Side-chain substitutions in an antibody against a bacterial four helix bundle protein

The target is a bacterial four helix bundle protein: MSNFRNLQIWQKSMTLTTNIYIATKNFPKEEIFTLTSQIRRSSISIPSNIAEGFGRDSNKEYLRFLNVSIASLFELQTQLEIGKNIEYLTELEFNKIYEDTRELERMLVSFIKKIKERD

The starting antibody Fv, numbered sequentially along each chain, is: VH: EVQLVQSGAEVKKPGSSVKVSCKASGGTFRYYAFSWVRQAPGQGLEWMGAINPTFGSANYAQKFQGRVTITADESTSTAYMELSSLRSEDTAVYYCARSAGLSLWLEYWGQGTLVTVSS VL: NFMLTQPHSVSESPGKTVTISCTRSSGDIEYSTVQWYQQRPGSAPTTVIYEGTKRPSGVPDRFSGSIDSSSNSASLTISGLKTEDEADYYCQSADYLDEIIIFGGGTKLTVL

This is the structural model for those sequences.
């Protein structure tokens, strides 16, 4: 059977999640249950929904989960920019992570388009 | 500081194999994709494939599928490219290159390794 | 997959402006983005533009990139041309689905 672990979108989203945990490690402890947890939850949701969608029976269901992944990616982008604006991330730290989210966005949008064209 | 140092020039006979190494320093090896790009004398750049060291997965250009094997050893921070069934047309400079984060652009390049295939 | 088409050569005088085009045969070039690499004789390539328009640190601002969605093309523009700009220039784009990188055929820039 196919294995979702071979999908580049899944592999790169897993690496992005790791980098998000690293980047938020030194956020103020008062954010543990607010911004830090929200950023980390959004990042985890991306690969989780890619994997879940892969396991579905139809392309329509697959697309539904892929759309949750890209929505979570947009949420993550917003939360990272908030982190930069309140100076929890330096400009340099933000730019590196944000560019990674843009690459994953391009991959997800292209993948979603391809799945739509199968039907 | 990021550096990619490749193994030395090689002279090979047709039908044999070559394995080129690329030792990376200045960064966390597993976070980056490593590409191999070749350039025949007087010719342009030709992407051969890439590896994601975290997952051990490699993608190959269709032209090289079945002849090229790209691997990585995290413990030595070294990527490898092995090209089999060598022909005179495989005479080229072989470059390794590291991506910028998750991006597909090649931020750092090795010095190149000349492989000459002659009888 | 797709092809990236560049002119084989361009030439221009020092102090002038040159533009090198890169046309993508299929797929949206604006969305896929384009990278530009400079390669001097005997040297490894170096990046001069990434993501269509962005310059890495250390690249002079006389190098600029642009995207034209209507022609599905990218351009590298070098103003204030210097003799040290004489090199081969390659555009590069990607197929994000298959994780495939494709280079254009390259353009030899001669500074007369």
């Amino acid at each position: 059977m196919s294995n979702f672990r071979n999908l580049q979108i899944w592999q790169k989203s897993m690496t992005l999640t790791t980098n998000i945990y690293i980047a938020t490690k030194n956020f103020p402890k008062e954010e543990i249950f607010t911004l830090t947890s929200q950023i980390r939850r959004s990042s985890i949701s991306i690969p989780s929904n890619i994997a879940e969608g892969f396991g579905r029976d139809s392309n329509k269901e697959y697309l539904r989960f892929l759309n949750v992944s890209i929505a979570s990616l947009f949420e993550l982008q917003t939360q990272l920019e908030i982190g930069k604006n309140i100076e929890y991330l330096t400009e340099l730290e933000f730019n590196k992570i944000y560019e990674d989210t843009r690459e994953l966005e391009r991959m997800l949008v292209s993948f979603i388009k391809k799945i739509k064209e199968r039907d | 500081e990021v550096q990619l140092v490749q193994s030395g020039a090689e002279v090979k006979k047709p039908g044999s194999s070559v394995k080129v190494s690329c030792k990376a320093s200045g960064g966390t090896f597993r976070y980056y994709a490593f590409s191999w790009v070749r350039q025949a004398p007087g010719q342009g750049l030709e992407w051969m494939g890439a590896i994601n060291p975290t997952f051990g997965s490699a993608n190959y250009a269709q032209k090289f599928q079945g002849r090229v094997t790209i691997t990585a050893d995290e413990s030595t921070s070294t990527a490898y490219m092995e090209l089999s069934s060598l022909r005179s047309e495989d005479t080229a400079v072989y470059y390794c290159a590291r991506s910028a984060g998750l991006s597909l652009w090649l931020e750092y390049w090795g010095q190149g390794t000349l492989v000459t295939v002659s009888s | 997959n797709f092809m990236l088409t560049q002119p084989h050569s361009v030439s221009e005088s020092p102090g002038k402006t040159v533009t090198i085009s890169c046309t993508r045969s299929s797929g949206d070039i604006e969305y896929s983005t384009v990278q530009w690499y400079q390669q001097r004789p005997g040297s490894a390539p170096t990046t001069v533009i990434y993501e269509g328009t962005k310059r890495p640190s250390g690249v002079p601002d006389r190098f600029s990139g642009s995207i034209d969605s209507s022609s599905n093309s990218a351009s590298l523009t070098i103003s204030g041309l210097k003799t040290e700009d004489e090199a081969d220039y390659y555009c590069q784009s990607a197929d994000y689905l298959d994780e495939i990188i494709i280079f254009g055929g390259g353009t030899k820039l001669t500074v007369l």

All structures and effects on binding are predicted from computer models rather than measured.

The first trial puts lysine in place of heavy Leu102, in CDR-H3, and computed binding falls sharply. The leucine rests against target Lys12, Thr15, Leu16 and Asp100, with backbone hydrogen bonds to Lys12 and Asp100. The variant cannot be placed reliably on the target, perhaps because this snug site cannot accommodate a charge.

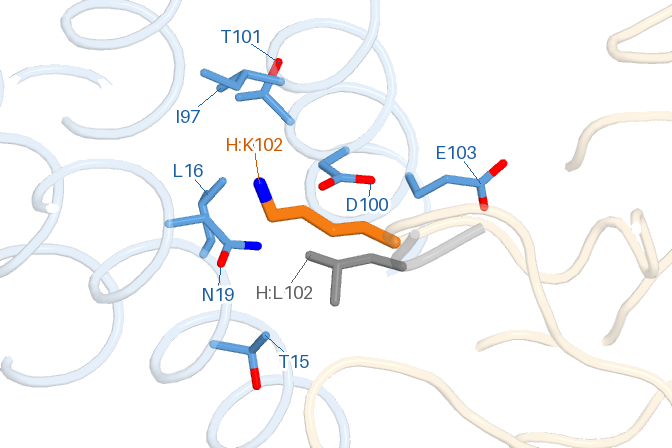
Lysine (orange) in place of heavy Leu102 (gray), overlaid on the earlier pose near target Thr15, Leu16 and Asp100 (blue). These views use one predicted model apiece and draw its polar contacts as dashes; the text goes by what most predictions agree on, which may be fewer bonds.

Asparagine in place of heavy Phe55, in CDR-H2, is strongly disfavored by the calculation. The phenyl ring lies against target Trp10 and Gln11. A small polar amide probably cannot replace that broad surface, and the variant has no dependable binding geometry.

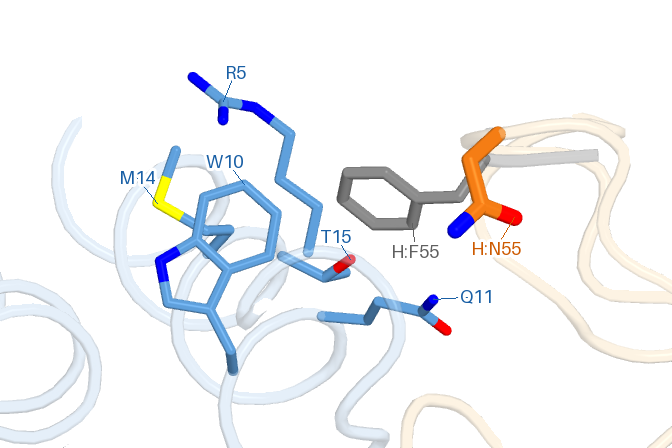
Asparagine in place of heavy Phe55, with target Trp10, Gln11 and Met14.

Isoleucine in place of heavy Asn52, also in CDR-H2, gives a better predicted binder, which becomes the current lead. Asparagine only grazes target Gln11, and isoleucine lightly brushes Gln11, Lys12 and Thr15. The gain may be indirect: heavy Tyr31 now meets target Thr18, heavy Phe55 reaches target Met14, and heavy Ser57 hydrogen-bonds to target Asn6.

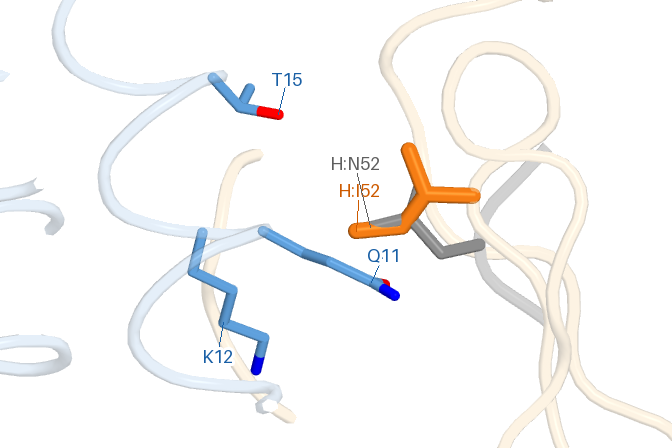
Isoleucine in place of heavy Asn52, with target Gln11, Lys12 and Thr15.

Alanine in place of light Tyr96, in CDR-L3, is predicted to be highly deleterious. Tyrosine lies across target Glu103, Arg106 and Met107 and hydrogen-bonds to Glu103. A methyl group supplies neither ring nor hydroxyl, which may be why no convincing complex emerges.

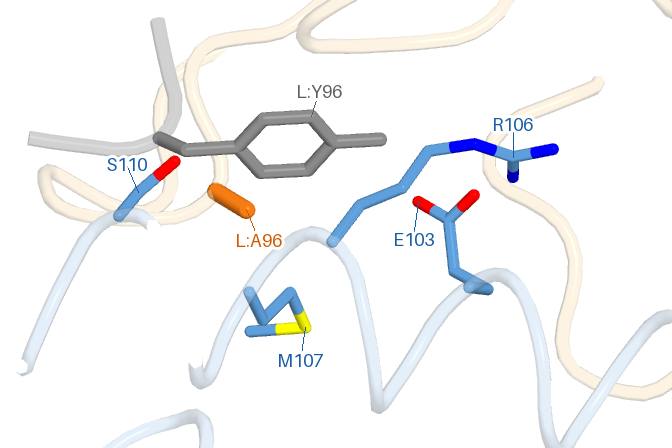
Alanine in place of light Tyr96, overlaid on the earlier pose near target Glu103, Arg106 and Met107.

With glutamine in place of heavy Ser57, in CDR-H2, computed binding is about the same, and serine stays. Its hydrogen bonds to target Asn6 and Gln11 give way to a faint contact with Asn6, while light Tyr96 loses its packing against target Arg106. These interactions appear dispensable here.

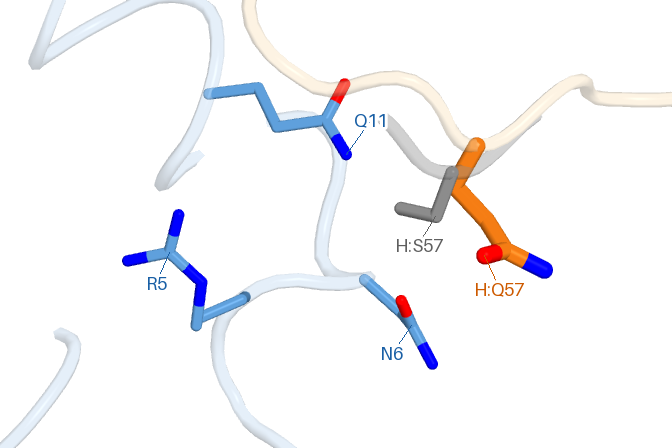
Glutamine in place of heavy Ser57, with target Asn6 and Gln11.

Leucine in place of heavy Phe55 makes a much poorer predicted binder. In the current lead the ring covers target Trp10, Gln11 and Met14, whereas the variant's position is uncertain. Hydrophobic character alone seems insufficient for this patch.

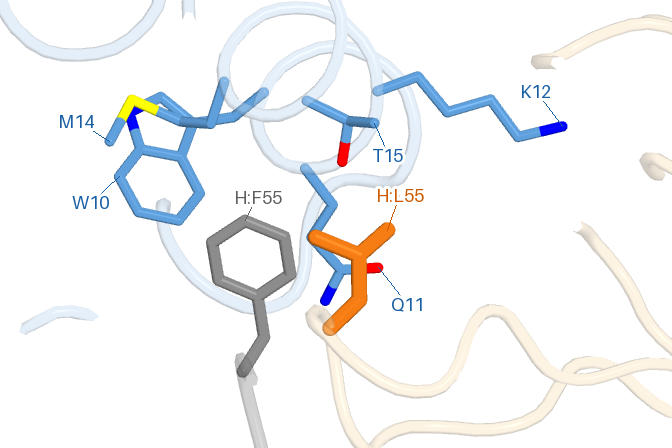
Leucine in place of heavy Phe55, with target Trp10, Gln11 and Met14.

Arginine in place of light Glu99, in CDR-L3, sends computed binding far down. The glutamate sits against target Gln8 without forming a salt bridge. Arginine's length or reversed charge could be responsible, but with no reliable model of the complex the cause remains open.

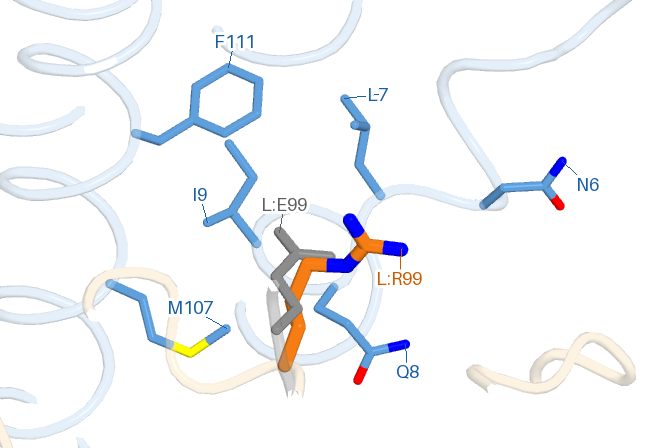
Arginine in place of light Glu99, overlaid on the earlier pose near target Leu7, Gln8 and Met107.

Tyrosine in place of heavy Leu102 is heavily disfavored by the calculation. Leucine's fit among target Lys12, Thr15, Leu16 and Asp100 gives way to an ill-defined complex. Together with the lysine result, this suggests a site suited to a compact, nonpolar side chain.

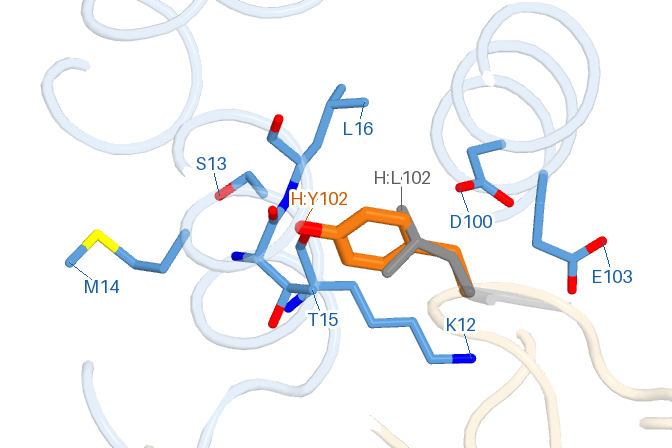
Tyrosine in place of heavy Leu102, overlaid on the earlier pose near target Lys12, Leu16 and Asp100.

Arginine in place of light Thr33, in CDR-L1, is predicted to be neutral and is not kept. Threonine skims target Glu99, Glu103 and Arg106. Arginine forms a salt bridge with target Glu99 but also lies against the positive Arg106, so attraction and repulsion may cancel.

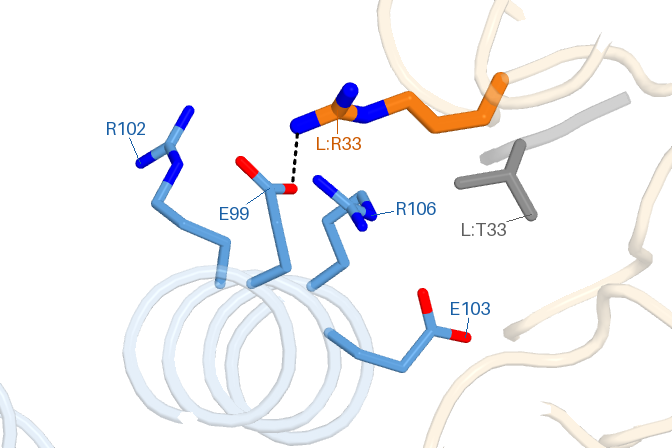
Arginine in place of light Thr33, with target Glu99, Glu103 and Arg106.

Histidine in place of heavy Gly101, in CDR-H3, yields a poorer predicted binder. Glycine hardly reaches target Asp100, while histidine contacts Lys96 and Asp100 and hydrogen-bonds to the latter. Heavy Ile52 also settles against target Lys12. These added contacts do not explain the loss; the loop may need glycine's backbone freedom.

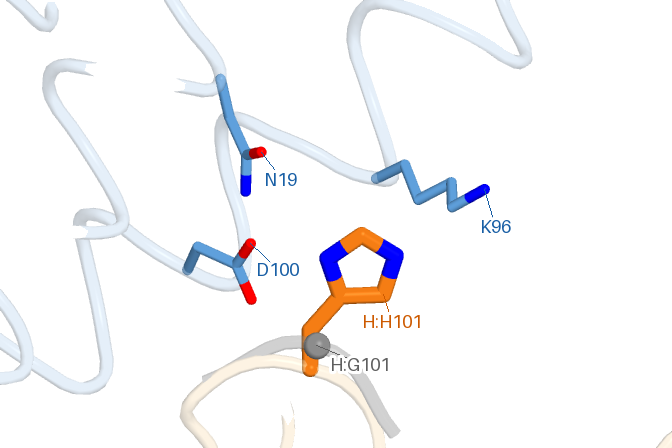
Histidine in place of heavy Gly101, with target Lys96 and Asp100.

Tyrosine in place of heavy Ser57 leaves computed binding essentially unchanged, and the current lead stands. Hydrogen bonds to target Asn6 and Gln11 are exchanged for packing against Arg5 and Asn6. As with glutamine, the position seems tolerant of a larger residue.

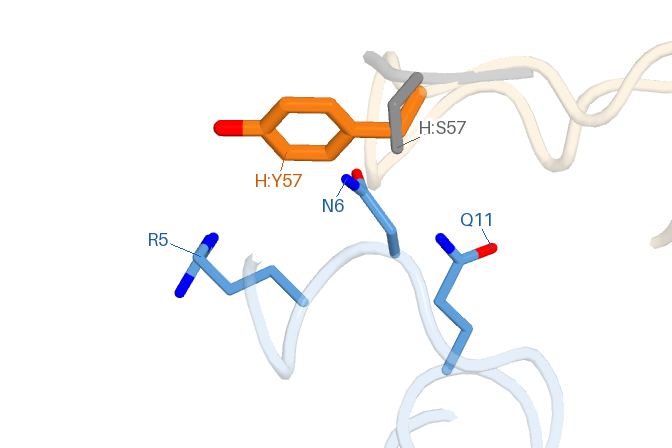
Tyrosine in place of heavy Ser57, with target Arg5, Asn6 and Gln11.

Asparagine in place of heavy Ser103, in CDR-H3, is neither favored nor disfavored by the calculation. Serine lies at the fringe of target Asp100 and Glu103, and asparagine fits more closely against Glu103. The closer contact brings no evident advantage, so serine remains.

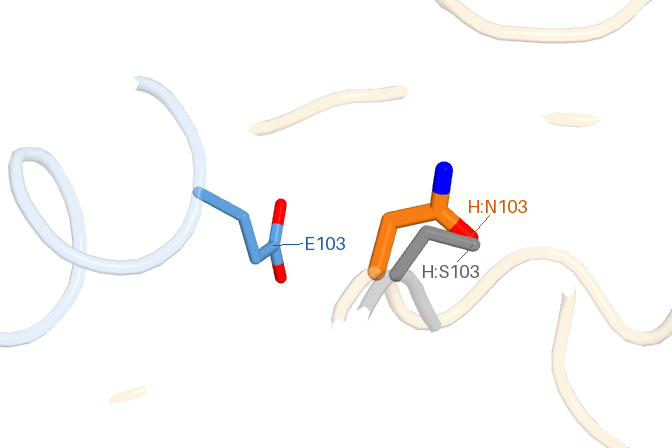
Asparagine in place of heavy Ser103, with target Glu103.

Aspartate in place of light Tyr31, in CDR-L1, is predicted to be beneficial and is carried forward. The tyrosine makes only glancing contact with target Arg106, and aspartate comes just within reach of target Lys113. A negative charge plausibly suits these basic neighbors better than a little-used ring.

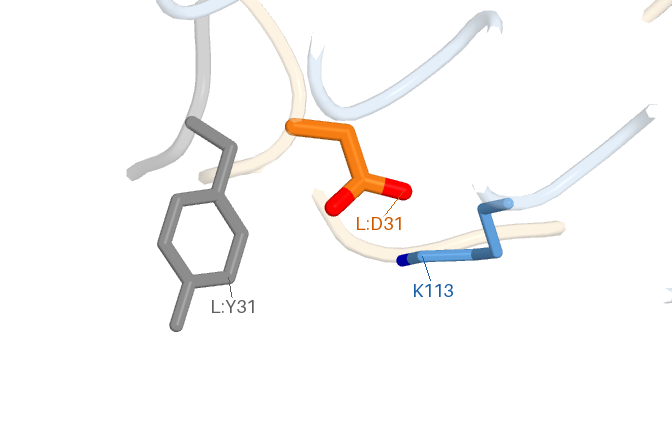
Aspartate in place of light Tyr31, with target Lys113.

With aspartate in place of heavy Phe55, computed binding drops steeply. The ring that covers target Trp10, Gln11 and Met14 is gone, and no trustworthy arrangement is found. Stripping water from a carboxylate beside this largely nonpolar patch is probably costly.

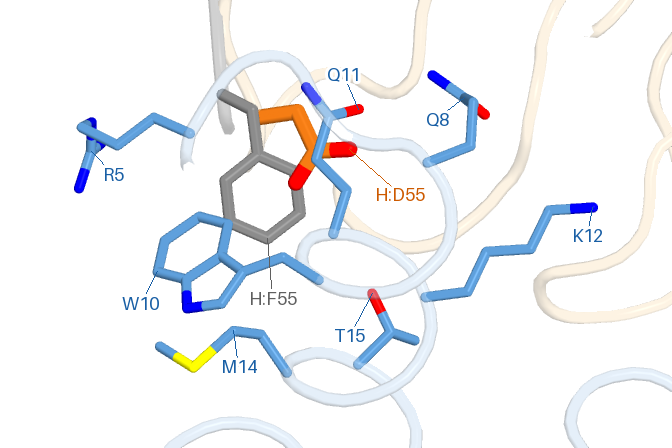
Aspartate in place of heavy Phe55, overlaid on the earlier pose near target Trp10, Gln11 and Met14.

Serine in place of heavy Leu104, in CDR-H3, is favored by the calculation and joins the current lead. Leucine has marginal contact with target Lys12 and Glu103, and serine only with Glu103. Elsewhere, light Leu97 gains packing against target Phe111, and light Glu99 against target Leu7. Removing bulk may let CDR-L3 settle closer.

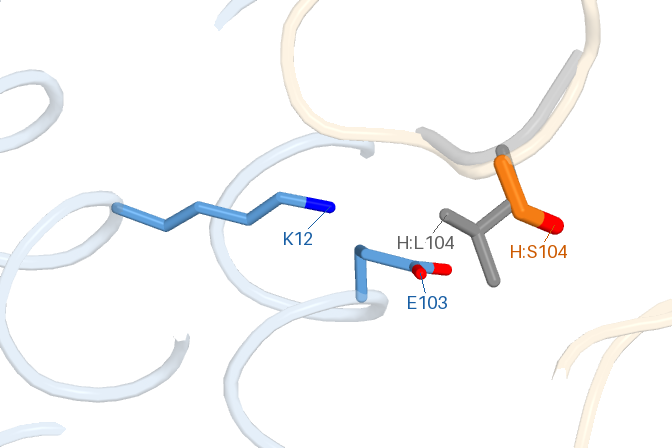
Serine in place of heavy Leu104, with target Lys12 and Glu103.

Leucine in place of heavy Phe55, now tried in the updated lead, is again predicted to be strongly deleterious. Leucine keeps contact with target Gln11 but loses Trp10 and Met14. Heavy Tyr31 also loses its packing and backbone hydrogen bond with target Thr15, and heavy Ser57 its bond to target Asn6. The ring thus appears to support neighboring contacts as well as its own.

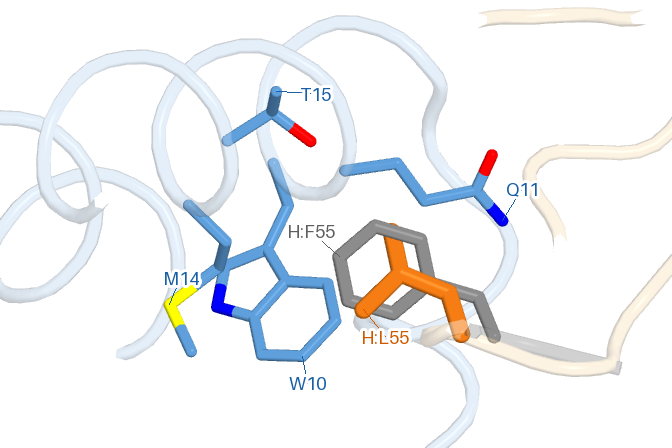
Leucine in place of heavy Phe55, with target Trp10, Gln11, Met14 and Thr15.

Serine in place of heavy Ile52 lowers computed binding. Isoleucine lightly touches target Gln8, Gln11 and Lys12, and serine only Gln11. The hydrogen bonds of heavy Tyr31 to target Thr15 and heavy Ser57 to target Asn6 disappear, as does the contact of light Leu97 with target Phe111. Isoleucine may brace the surrounding loops better than either serine or asparagine.

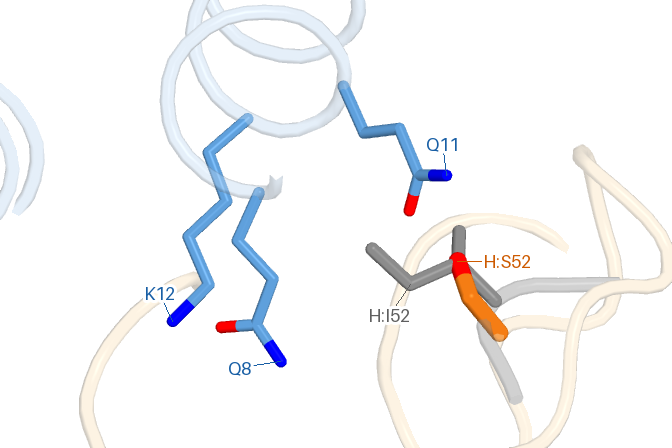
Serine in place of heavy Ile52, with target Gln8, Gln11 and Lys12.

The best design overall, a far better predicted binder than the start, carries isoleucine in place of heavy Asn52, serine in place of heavy Leu104 and aspartate in place of light Tyr31: VH: EVQLVQSGAEVKKPGSSVKVSCKASGGTFRYYAFSWVRQAPGQGLEWMGAIIPTFGSANYAQKFQGRVTITADESTSTAYMELSSLRSEDTAVYYCARSAGLSSWLEYWGQGTLVTVSS VL: NFMLTQPHSVSESPGKTVTISCTRSSGDIEDSTVQWYQQRPGSAPTTVIYEGTKRPSGVPDRFSGSIDSSSNSASLTISGLKTEDEADYYCQSADYLDEIIIFGGGTKLTVL

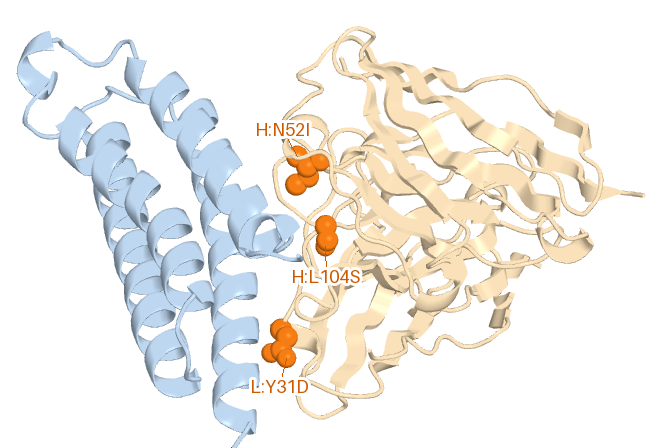
The whole final complex, with the target pale blue, the antibody pale orange and the side chains that differ from the start as orange spheres.

Against this target, the predictions favor an interface built on well-fitted hydrophobic and aromatic side chains. Heavy 55 calls for a phenyl ring over target Trp10, Gln11 and Met14, and heavy 102 for leucine among target Lys12, Thr15, Leu16 and Asp100. Light 96 calls for tyrosine, which hydrogen-bonds to target Glu103 and lies along Arg106, Met107 and Ser110.

Around these anchors, the calculation prefers nonpolar isoleucine at heavy 52, glycine at heavy 101, a small serine at heavy 104 and glutamate at light 99, beside target Leu7 and Gln8. It also prefers aspartate at light 31, which in the final model joins light Asp28 in forming salt bridges to target Lys113. Heavy 57, heavy 103 and light 33 tolerate the substitutions tried without predicted gain. The changes to avoid are loss of the ring at heavy 55 or light 96, a charged or bulkier residue at heavy 102, arginine at light 99, histidine at heavy 101 and a small polar residue at heavy 52.